# A Nanobody Against a Bacterial Nucleotidyltransferase Domain Protein

The target was a nucleotidyltransferase domain protein from bacteria.

Target sequence: MPINEEILKIKDIILNSVDCERIYLFGSYAYGTPTADSDYDFYVVLKDDFPEKPIIAMEMINRSLMNFNTRMPIDVLANYKNRFEYRSSQPTIERKINKEGILLYG

Starting nanobody, numbered sequentially along the chain: QVQLQESGGGLVQAGGSLRLSCKASGITSIIDEFTWYRQAPGKERELVALITILGVKYTVDSVKGRFTISRDNVQNTVYLEMNNLKPEDTAVYYCNADLYDEPPDYWGQGTQVTVSS

A model of the two together, with the target as the first chain:
């Protein structure tokens, strides 16, 4: 699927919100068939020394996205690099993202 | 020690509905992320749906519109409402819980769902 300007703007907002190693696009826009009502789905691989829990990083990103005007909901997941790699070794959402997600940053 | 117990599986005819539950016990913290996976015979375990404590939901395309994930934070329980079931949905369904802070995450033992034609 083509990466649109909206997705690239969201990626830049994420980069300015949290210190991370990688940002992936996943879900319908990465490997599915998106519709006009599909969510944007992002996964943020945080540095292992990021000072907050991943759930707090997600909240920080959501606050930074509050004023970004888009029709579609924006979903953000995050985990530490070592957790992402650990879960990628198992048949988990992280493995699918690592293999089939679109790397937007990193 | 944290334990996850799935329930609500069974045999149902195509077009039918089931509601799966998974309760986390042995912990007082609210689970940060619940995920449903499934494994059909001869296949790898695959993601079905997830839900975070912030209310973020993701459901794979093959079940989108048919399955709905939800959670009850007071009971530390996740649900999967499965509608318009198809024989392809036949699998063992596993619950996974993550607190995001250290390995390992937690897995349930699974509940069998069988959809007959």
């Amino acid at each position: 699927m083509p990466i649109n300007e909206e997705i690239l703007k969201i990626k830049d907002i994420i980069l300015n919100s949290v210190d991370c190693e990688r940002i992936y696009l996943f879900g319908s826009y990465a490997y599915g068939t998106p519709t006009a009502d599909s969510d944007y789905d992002f996964y943020v691989v945080l540095k292992d020394d990021f000072p907050e829990k991943p759930i707090i990083a997600m909240e920080m990103i959501n606050r930074s996205l509050m004023n970004f005007n888009t029709r579609m909901p924006i979903d953000v997941l995050a985990n530490y690099k070592n957790r992402f790699e650990y879960r990628s070794s198992q048949p988990t959402i992280e493995r699918k993202i690592n293999k089939e997600g679109i790397l937007l940053y990193g | 020690q944290v334990q996850l117990q799935e329930s609500g599986g069974g045999l149902v005819q195509a077009g039918g509905s089931l509601r799966l539950s998974c309760k986390a016990s042995g912990i007082t913290s609210i689970i940060d992320e619940f995920t449903w996976y499934r494994q059909a015979p001869g296949k790898e375990r695959e993601l079905v749906a997830l839900i975070t404590i912030l209310g973020v939901k993701y459901t794979v395309d093959s079940v989108k519109g048919r399955f709905t994930i939800s959670r009850d934070n007071v009971q530390n329980t996740v649900y999967l409402e499965m509608n318009n079931l198809k024989p392809e949905d036949t699998a063992v369904y596993y619950c996974n819980a993550d607190l995001y802070d250290e390995p390992p995450d937690y897995w349930g033992q699974g509940t069998q769902v069988t959809v007959s034609s």

All structures and changes in binding described here were predicted by computer, not measured.

## Design 1: Tyr100Arg

The edit Tyr100Arg, in the binder's CDR3, weakened the modelled interaction. The tyrosine had rested against target Pro54, Ile55 and Met58. Arginine gave up that nonpolar contact and brought a positive charge close to target Lys53, which lost its salt bridge to binder Asp32 and its hydrogen bond to the backbone of binder Leu99. Repulsion and lost packing probably both contributed. The starting sequence remained the baseline.

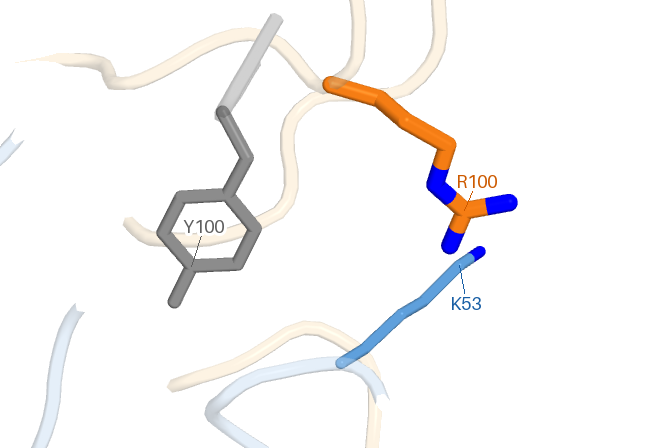
Tyr100Arg near target Lys53, with the old binder laid onto the new pose, the old side chain gray, the new one orange and target residues blue. These views use one predicted model apiece and draw its polar contacts as dashes; the description keeps to bonds found in a majority of the models.

## Design 2: Leu50Ile and Asp98His

With Leu50Ile in CDR2 and Asp98His in CDR3, the modelled interaction became much weaker. Binder Leu50 had packed against target Leu77, while Asp98 had formed salt bridges with target Arg83 and Arg87. The new complex could not be placed reliably. Removing an acid from between arginines was a plausible cause, though the branched isoleucine may also have fitted poorly.

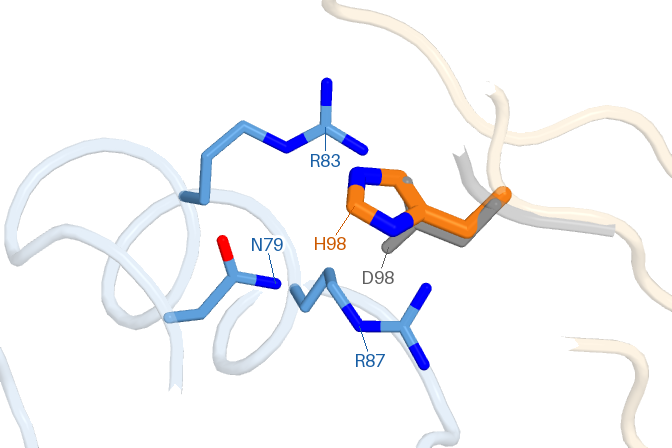
Asp98His with target Asn79, Arg83 and Arg87.

## Design 3: Leu54Ser and Pro104Asp

Pairing Leu54Ser in CDR2 with Pro104Asp in CDR3 also left the modelled interaction far weaker. The leucine had lain against target Ile55 and Glu59, and the proline had only grazed target Arg83 and Tyr86. No dependable binding geometry emerged. Serine offers little nonpolar surface, and replacing proline frees a loop's backbone, so either edit could have been responsible.

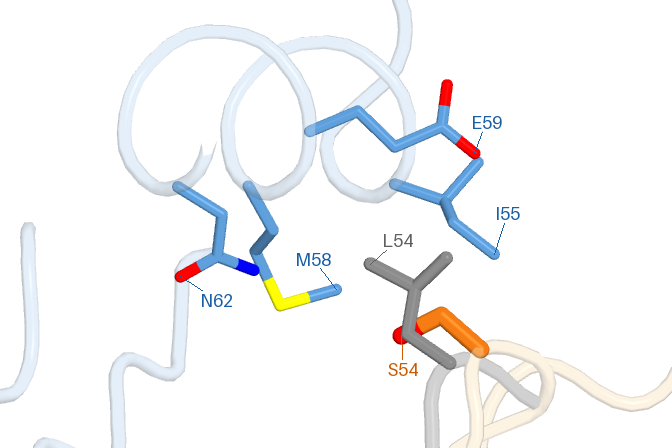
Leu54Ser with target Ile55, Met58, Glu59 and Asn62.

## Design 4: Asp32Glu and Leu54Trp

The modelled interaction weakened when Asp32Glu in CDR1 was combined with Leu54Trp. The longer acid preserved the salt bridge to target Lys53, although that lysine lost its bond to the binder's Leu99 backbone. Tryptophan still packed on target Ile55 but no longer on Glu59. Extra size apparently bought nothing at either position.

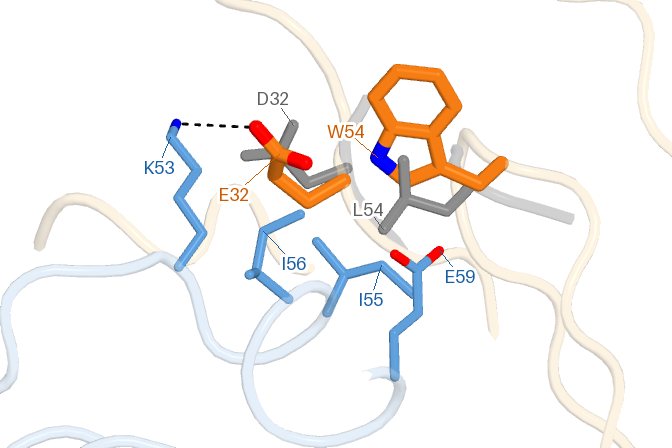
Leu54Trp and Asp32Glu with target Lys53, Ile55, Ile56 and Glu59, the old binder laid onto the new pose.

## Design 5: Tyr58Arg

Tyr58Arg, in CDR2, gave a weaker modelled interaction. The tyrosine had packed against target Phe26, Asp41 and Ile93. Arginine kept contact with Phe26 and formed a salt bridge with Asp41, but lost Ile93. Elsewhere, binder Lys64 gained a hydrogen bond to the target's Asp37 backbone, while binder Glu44 parted from target Arg95. The new charge pair seemed a poor exchange for an aromatic ring on this partly hydrophobic surface.

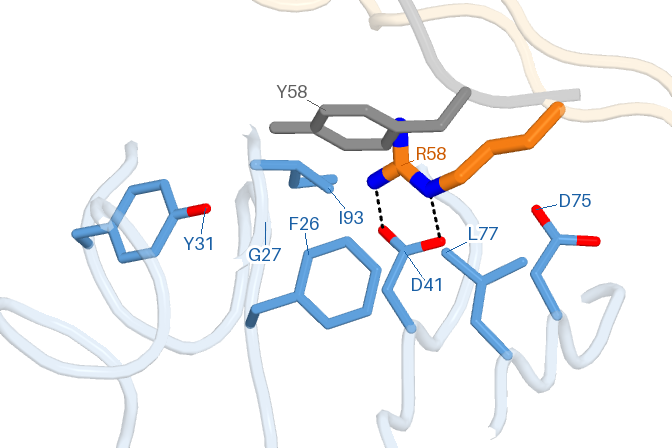
Tyr58Arg among target residues including Phe26, Asp41, Asp75, Leu77 and Ile93.

## Design 6: Asp98Arg

Reversing a charge with Asp98Arg made the modelled interaction weaker. The salt bridges to target Arg83 and Arg87 disappeared, and the new arginine merely brushed target Ala78 and Asn79. Binder Asn96 also lost its hydrogen bond to Arg87, and binder Asp32 its bridge to target Lys53. This single edit suggested that the basic patch needed an acidic partner at position 98.

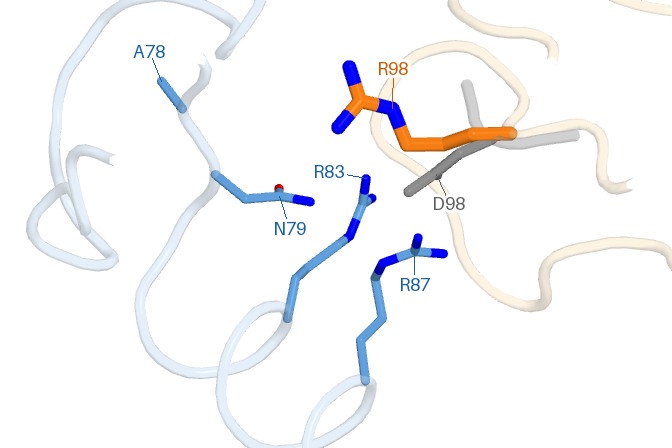
Asp98Arg with target Ala78, Asn79, Arg83 and Arg87.

## Design 7: Glu33Phe and Tyr100His

Glu33Phe in CDR1 and Tyr100His together weakened the modelled interaction. Phenylalanine traded the glutamate's salt bridge with target Arg87 for packing on target Ile55 and Met58. Histidine let go of those same residues, kept target Pro54 and hydrogen-bonded to target Asn79. The hydrophobic patch had thus largely changed partners, while the bonds to target Lys53 were lost, which may explain the net cost.

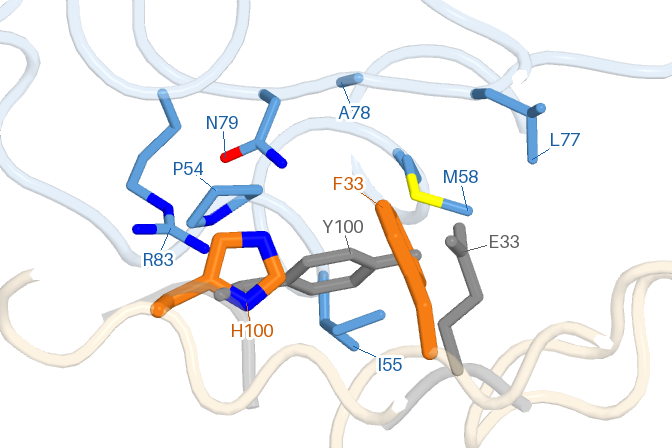
Tyr100His and Glu33Phe near target Pro54, Ile55, Met58 and Asn79.

## Design 8: Asp32Glu and Asp105Glu

Lengthening two acids, through Asp32Glu and the CDR3 edit Asp105Glu, produced a weaker modelled interaction. Binder Glu105 retained the salt bridge to target Arg87, but Glu32 lay against target Ile55 instead of pairing with Lys53. Hydrogen bonds from binder Asn96 and Leu99 also vanished. Conserving charge had not conserved the geometry of the polar network.

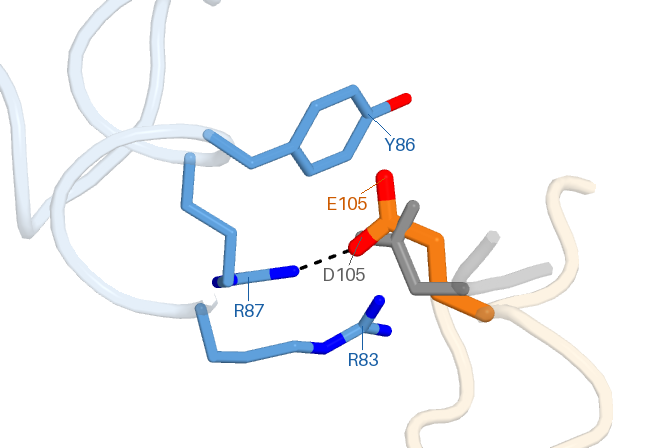
Asp105Glu with target Arg83, Tyr86 and Arg87.

## Design 9: Ile53Leu

With Ile53Leu in CDR2, the modelled interaction grew stronger. The isoleucine had packed on target Ile55, whereas leucine only skimmed it, so the contacts did not explain the gain. Moving the side-chain branch away from the backbone may have eased the loop's conformation. This design became the baseline.

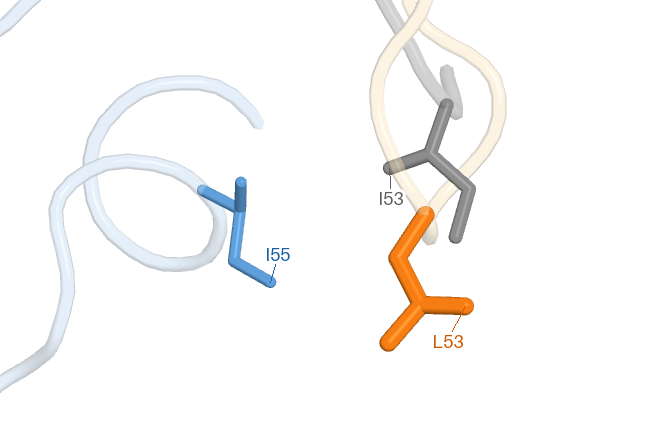
Ile53Leu beside target Ile55.

## Design 10: Asp98Glu and Pro104Glu

Asp98Glu with Pro104Glu sharply weakened the modelled interaction. In the new baseline, binder Asp98 hydrogen-bonded to target Asn79 and paired with Arg83. Glutamate kept these bonds and added packing on target Arg83 and Arg87. Binder Glu104 only grazed Arg83, where proline had grazed target Tyr86. Further away, binder Tyr100 slipped from target Pro54 and Ile55 toward Lys53, and Asp32 lost its salt bridge. Losing the proline may have reshaped CDR3.

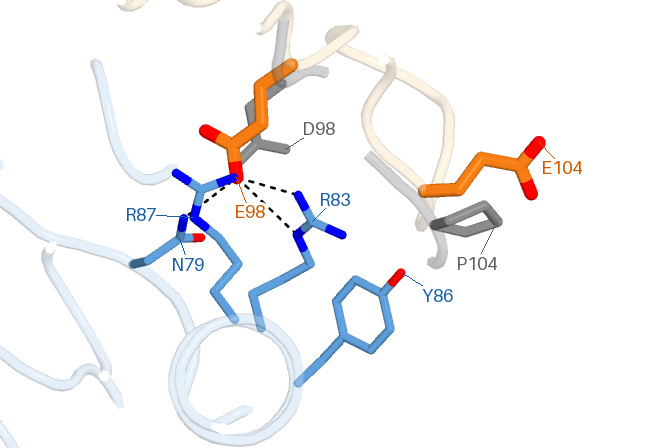
Asp98Glu and Pro104Glu with target Asn79, Arg83, Tyr86 and Arg87.

## Design 11: Glu33Val and Asp98Glu

Combining Glu33Val with Asp98Glu strengthened the modelled interaction. Binder Glu33 by now had only a glancing contact with target Met58, and valine had a similarly light one with Ile55, so an unpaired charge was removed from beside a hydrophobic patch. Glu98 kept the hydrogen bond to target Asn79 and shifted its salt bridge from Arg83 to Arg87, against which it also packed.

Neither edit could take sole credit, but the result cast suspicion on Pro104Glu in Design 10. Both edits joined Leu53 in the baseline.

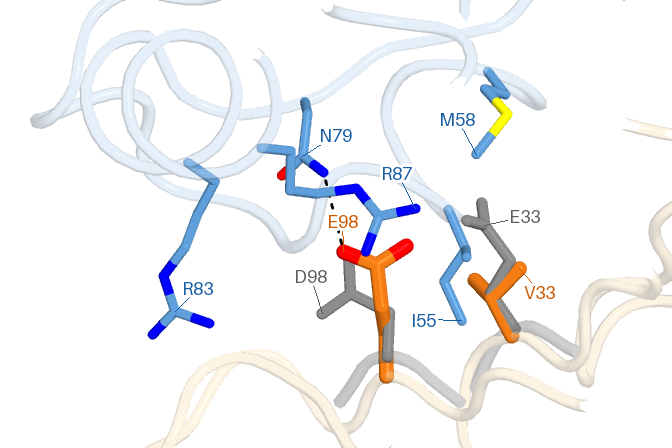
Asp98Glu and Glu33Val with target Ile55, Met58, Asn79, Arg83 and Arg87.

## Design 12: Tyr100Asp and Asp105Met

The modelled interaction became stronger with Tyr100Asp and Asp105Met. Binder Asp100 gave up the tyrosine's packing on target Pro54 and Ile55, stayed against Lys53 and formed a salt bridge with Arg83. Met105 exchanged a salt bridge to target Arg87 for packing across Tyr86, Arg87, Gln90 and Thr92. In the framework, binder Trp107 gained a hydrogen bond to Gln90, while Tyr37 lost one to Arg87.

In effect, the acid had moved to a basic site, and a flexible nonpolar chain covered a broader surface than aspartate had. Both edits were carried into the baseline, their separate contributions unresolved.

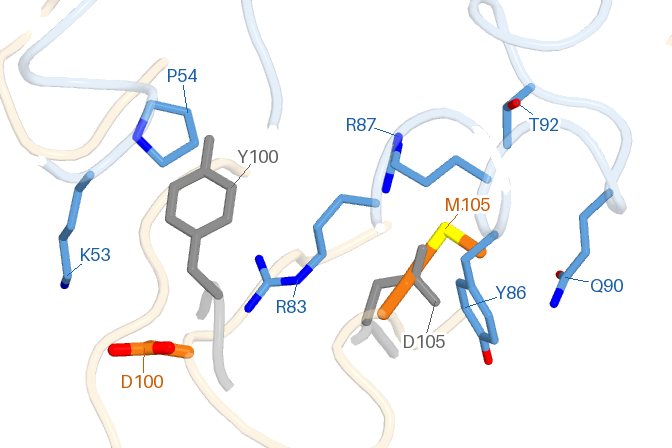
Tyr100Asp and Asp105Met near target Lys53, Arg83, Tyr86, Arg87, Gln90 and Thr92.

## Design 13: Pro104Glu and Met105Glu

Pro104Glu and Met105Glu left the modelled interaction much weaker. The proline had by now settled against target Arg83 and Tyr86, and its replacement found no lasting partner. Binder Glu105 paired with target Arg87 and still touched Tyr86, but lost Gln90 and Thr92. Binder Glu98 switched from Arg83 to Arg87, and the hydrogen bonds from Asn96 and Trp107 broke. Added negative charge apparently could not replace close packing, even beside arginines.

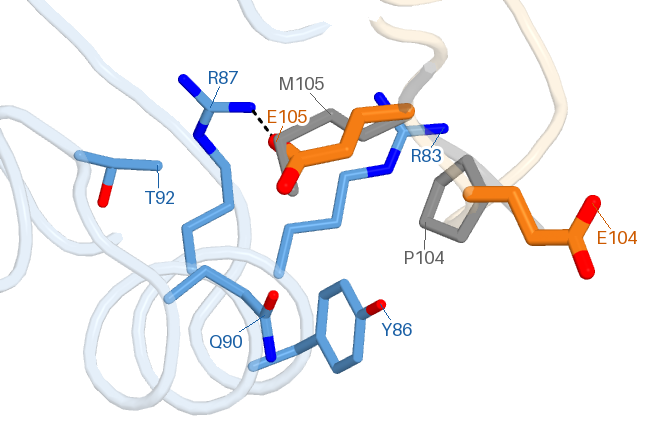
Met105Glu and Pro104Glu with target Arg83, Tyr86, Arg87, Gln90 and Thr92.

## Design 14: Glu98Ser and Asp100Gly

A far weaker modelled interaction followed Glu98Ser and Asp100Gly. Both binder acids had formed salt bridges with target Arg83, and Glu98 had also bonded to Asn79. Serine made no persistent contact, while glycine offered only a backbone hydrogen bond to Arg83. Binder Pro104 lost its packing as well, suggesting that the acids together had helped hold the loop against the target.

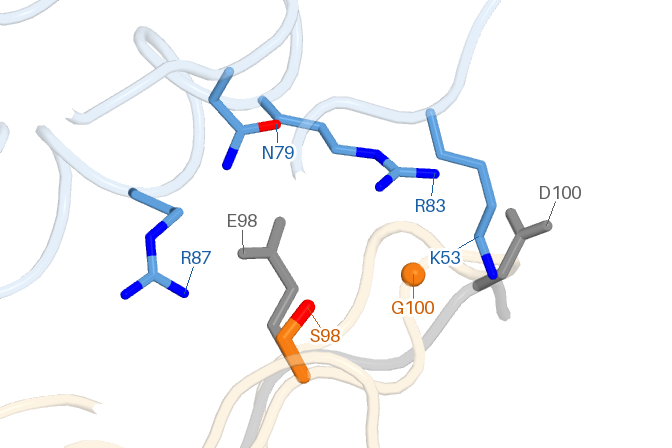
Glu98Ser and Asp100Gly with target Lys53, Asn79, Arg83 and Arg87.

## Design 15: Met105Glu

On its own, Met105Glu weakened the modelled interaction. A salt bridge to target Arg87 replaced the methionine's broad packing, and the binder shifted. Its framework gained polar contacts, but binder Asp32, Thr52 and Tyr58 lost contact with target Lys53, Ile55 and Asp75, respectively. Packing therefore seemed more valuable than charge at position 105. The loss was smaller than in Design 13, implying that Pro104Glu had carried its own cost.

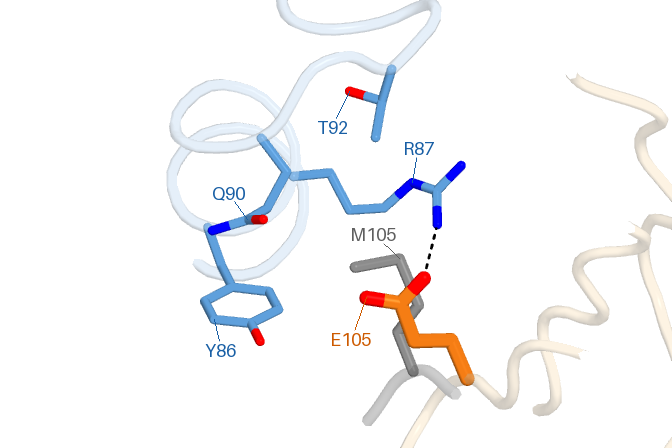
Met105Glu with target Tyr86, Arg87, Gln90 and Thr92.

## Design 16: Leu54Phe and Leu99Glu

When Leu54Phe was paired with Leu99Glu in CDR3, the modelled interaction got weaker. Phenylalanine extended the leucine's contact with target Ile55 to Ile56. Glutamate, like the leucine it replaced, only brushed target Arg83 and formed no salt bridge. Binder Asp100 gained a backbone hydrogen bond to that arginine, while Pro104 lost its packing there. These modest changes offered no clear explanation.

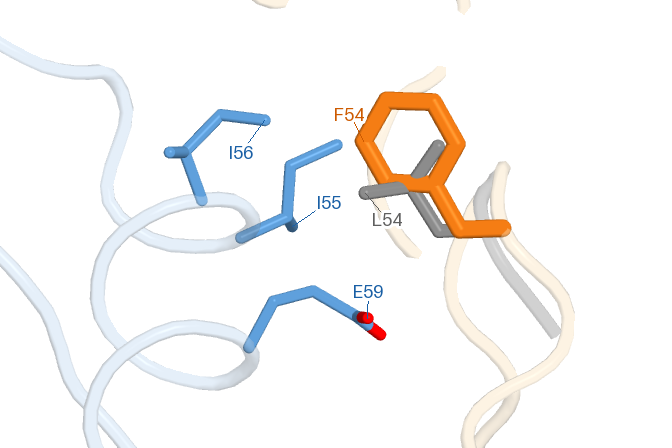
Leu54Phe with target Ile55, Ile56 and Glu59.

## Design 17: Asp32Trp and Val33Ser

The CDR1 edits Asp32Trp and Val33Ser greatly weakened the modelled interaction. Tryptophan packed on target Lys53, Pro54 and Arg83, but lacked the aspartate's salt bridge to Lys53 and its contact with Ile55. Serine lost the valine's light touch on Ile55, and binder Thr52 also came away from it. Although binder Asp100 picked up a bridge to Lys53, uncovering the hydrophobic Ile55 may have outweighed this.

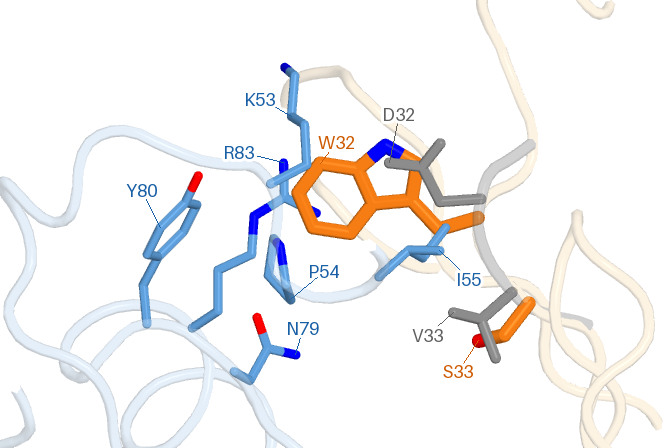
Asp32Trp and Val33Ser near target Lys53, Pro54, Ile55 and Arg83.

## What the target wants from a binder

Design 12 was the best overall, with a confidently predicted interface and a far stronger modelled interaction than the start. It carried Glu33Val, Ile53Leu, Asp98Glu, Tyr100Asp and Asp105Met.

Final sequence: QVQLQESGGGLVQAGGSLRLSCKASGITSIIDVFTWYRQAPGKERELVALITLLGVKYTVDSVKGRFTISRDNVQNTVYLEMNNLKPEDTAVYYCNAELDDEPPMYWGQGTQVTVSS

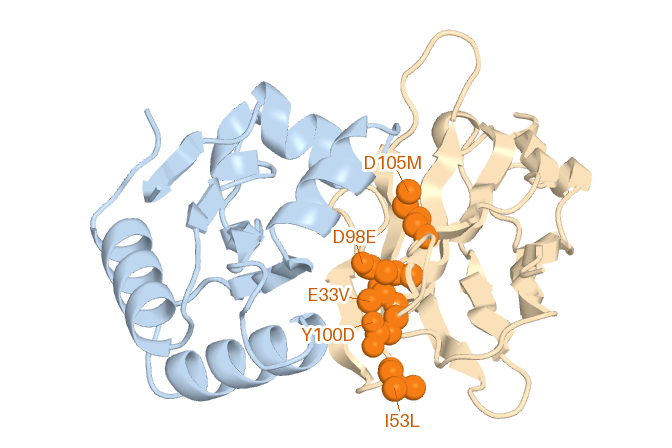
The final complex, with the target pale blue, the binder pale orange and the side chains that differ from the start as orange spheres.

The predictions favored acids that could reach the target's basic residues: binder Asp32 at Lys53, and Glu98 and Asp100 at Arg83. Just beyond them, packing was preferred, with binder Pro104 against target Arg83 and Tyr86, and Met105 spanning Tyr86, Arg87, Gln90 and Thr92. Binder Tyr58 supplied an aromatic ring against target Phe26, Asp41, Asp75 and Leu77. Around target Ile55, the favored designs had modest aliphatic side chains at binder positions 33, 53 and 54, though only position 53 was tested alone. Framework residues Tyr37, Arg45, Leu47 and Trp107, never edited, completed the surface against target residues 90 to 93.

The predictions disfavored arginine at binder positions 58, 98 and 100, acids in place of Pro104 or Met105, and removing the acids at 98 and 100 together. Replacements of Asp32 or Leu54 appeared only in paired edits, all predicted to bind more weakly. Overall, the model favored charge where it met a partner directly and close packing elsewhere, even where another salt bridge was available.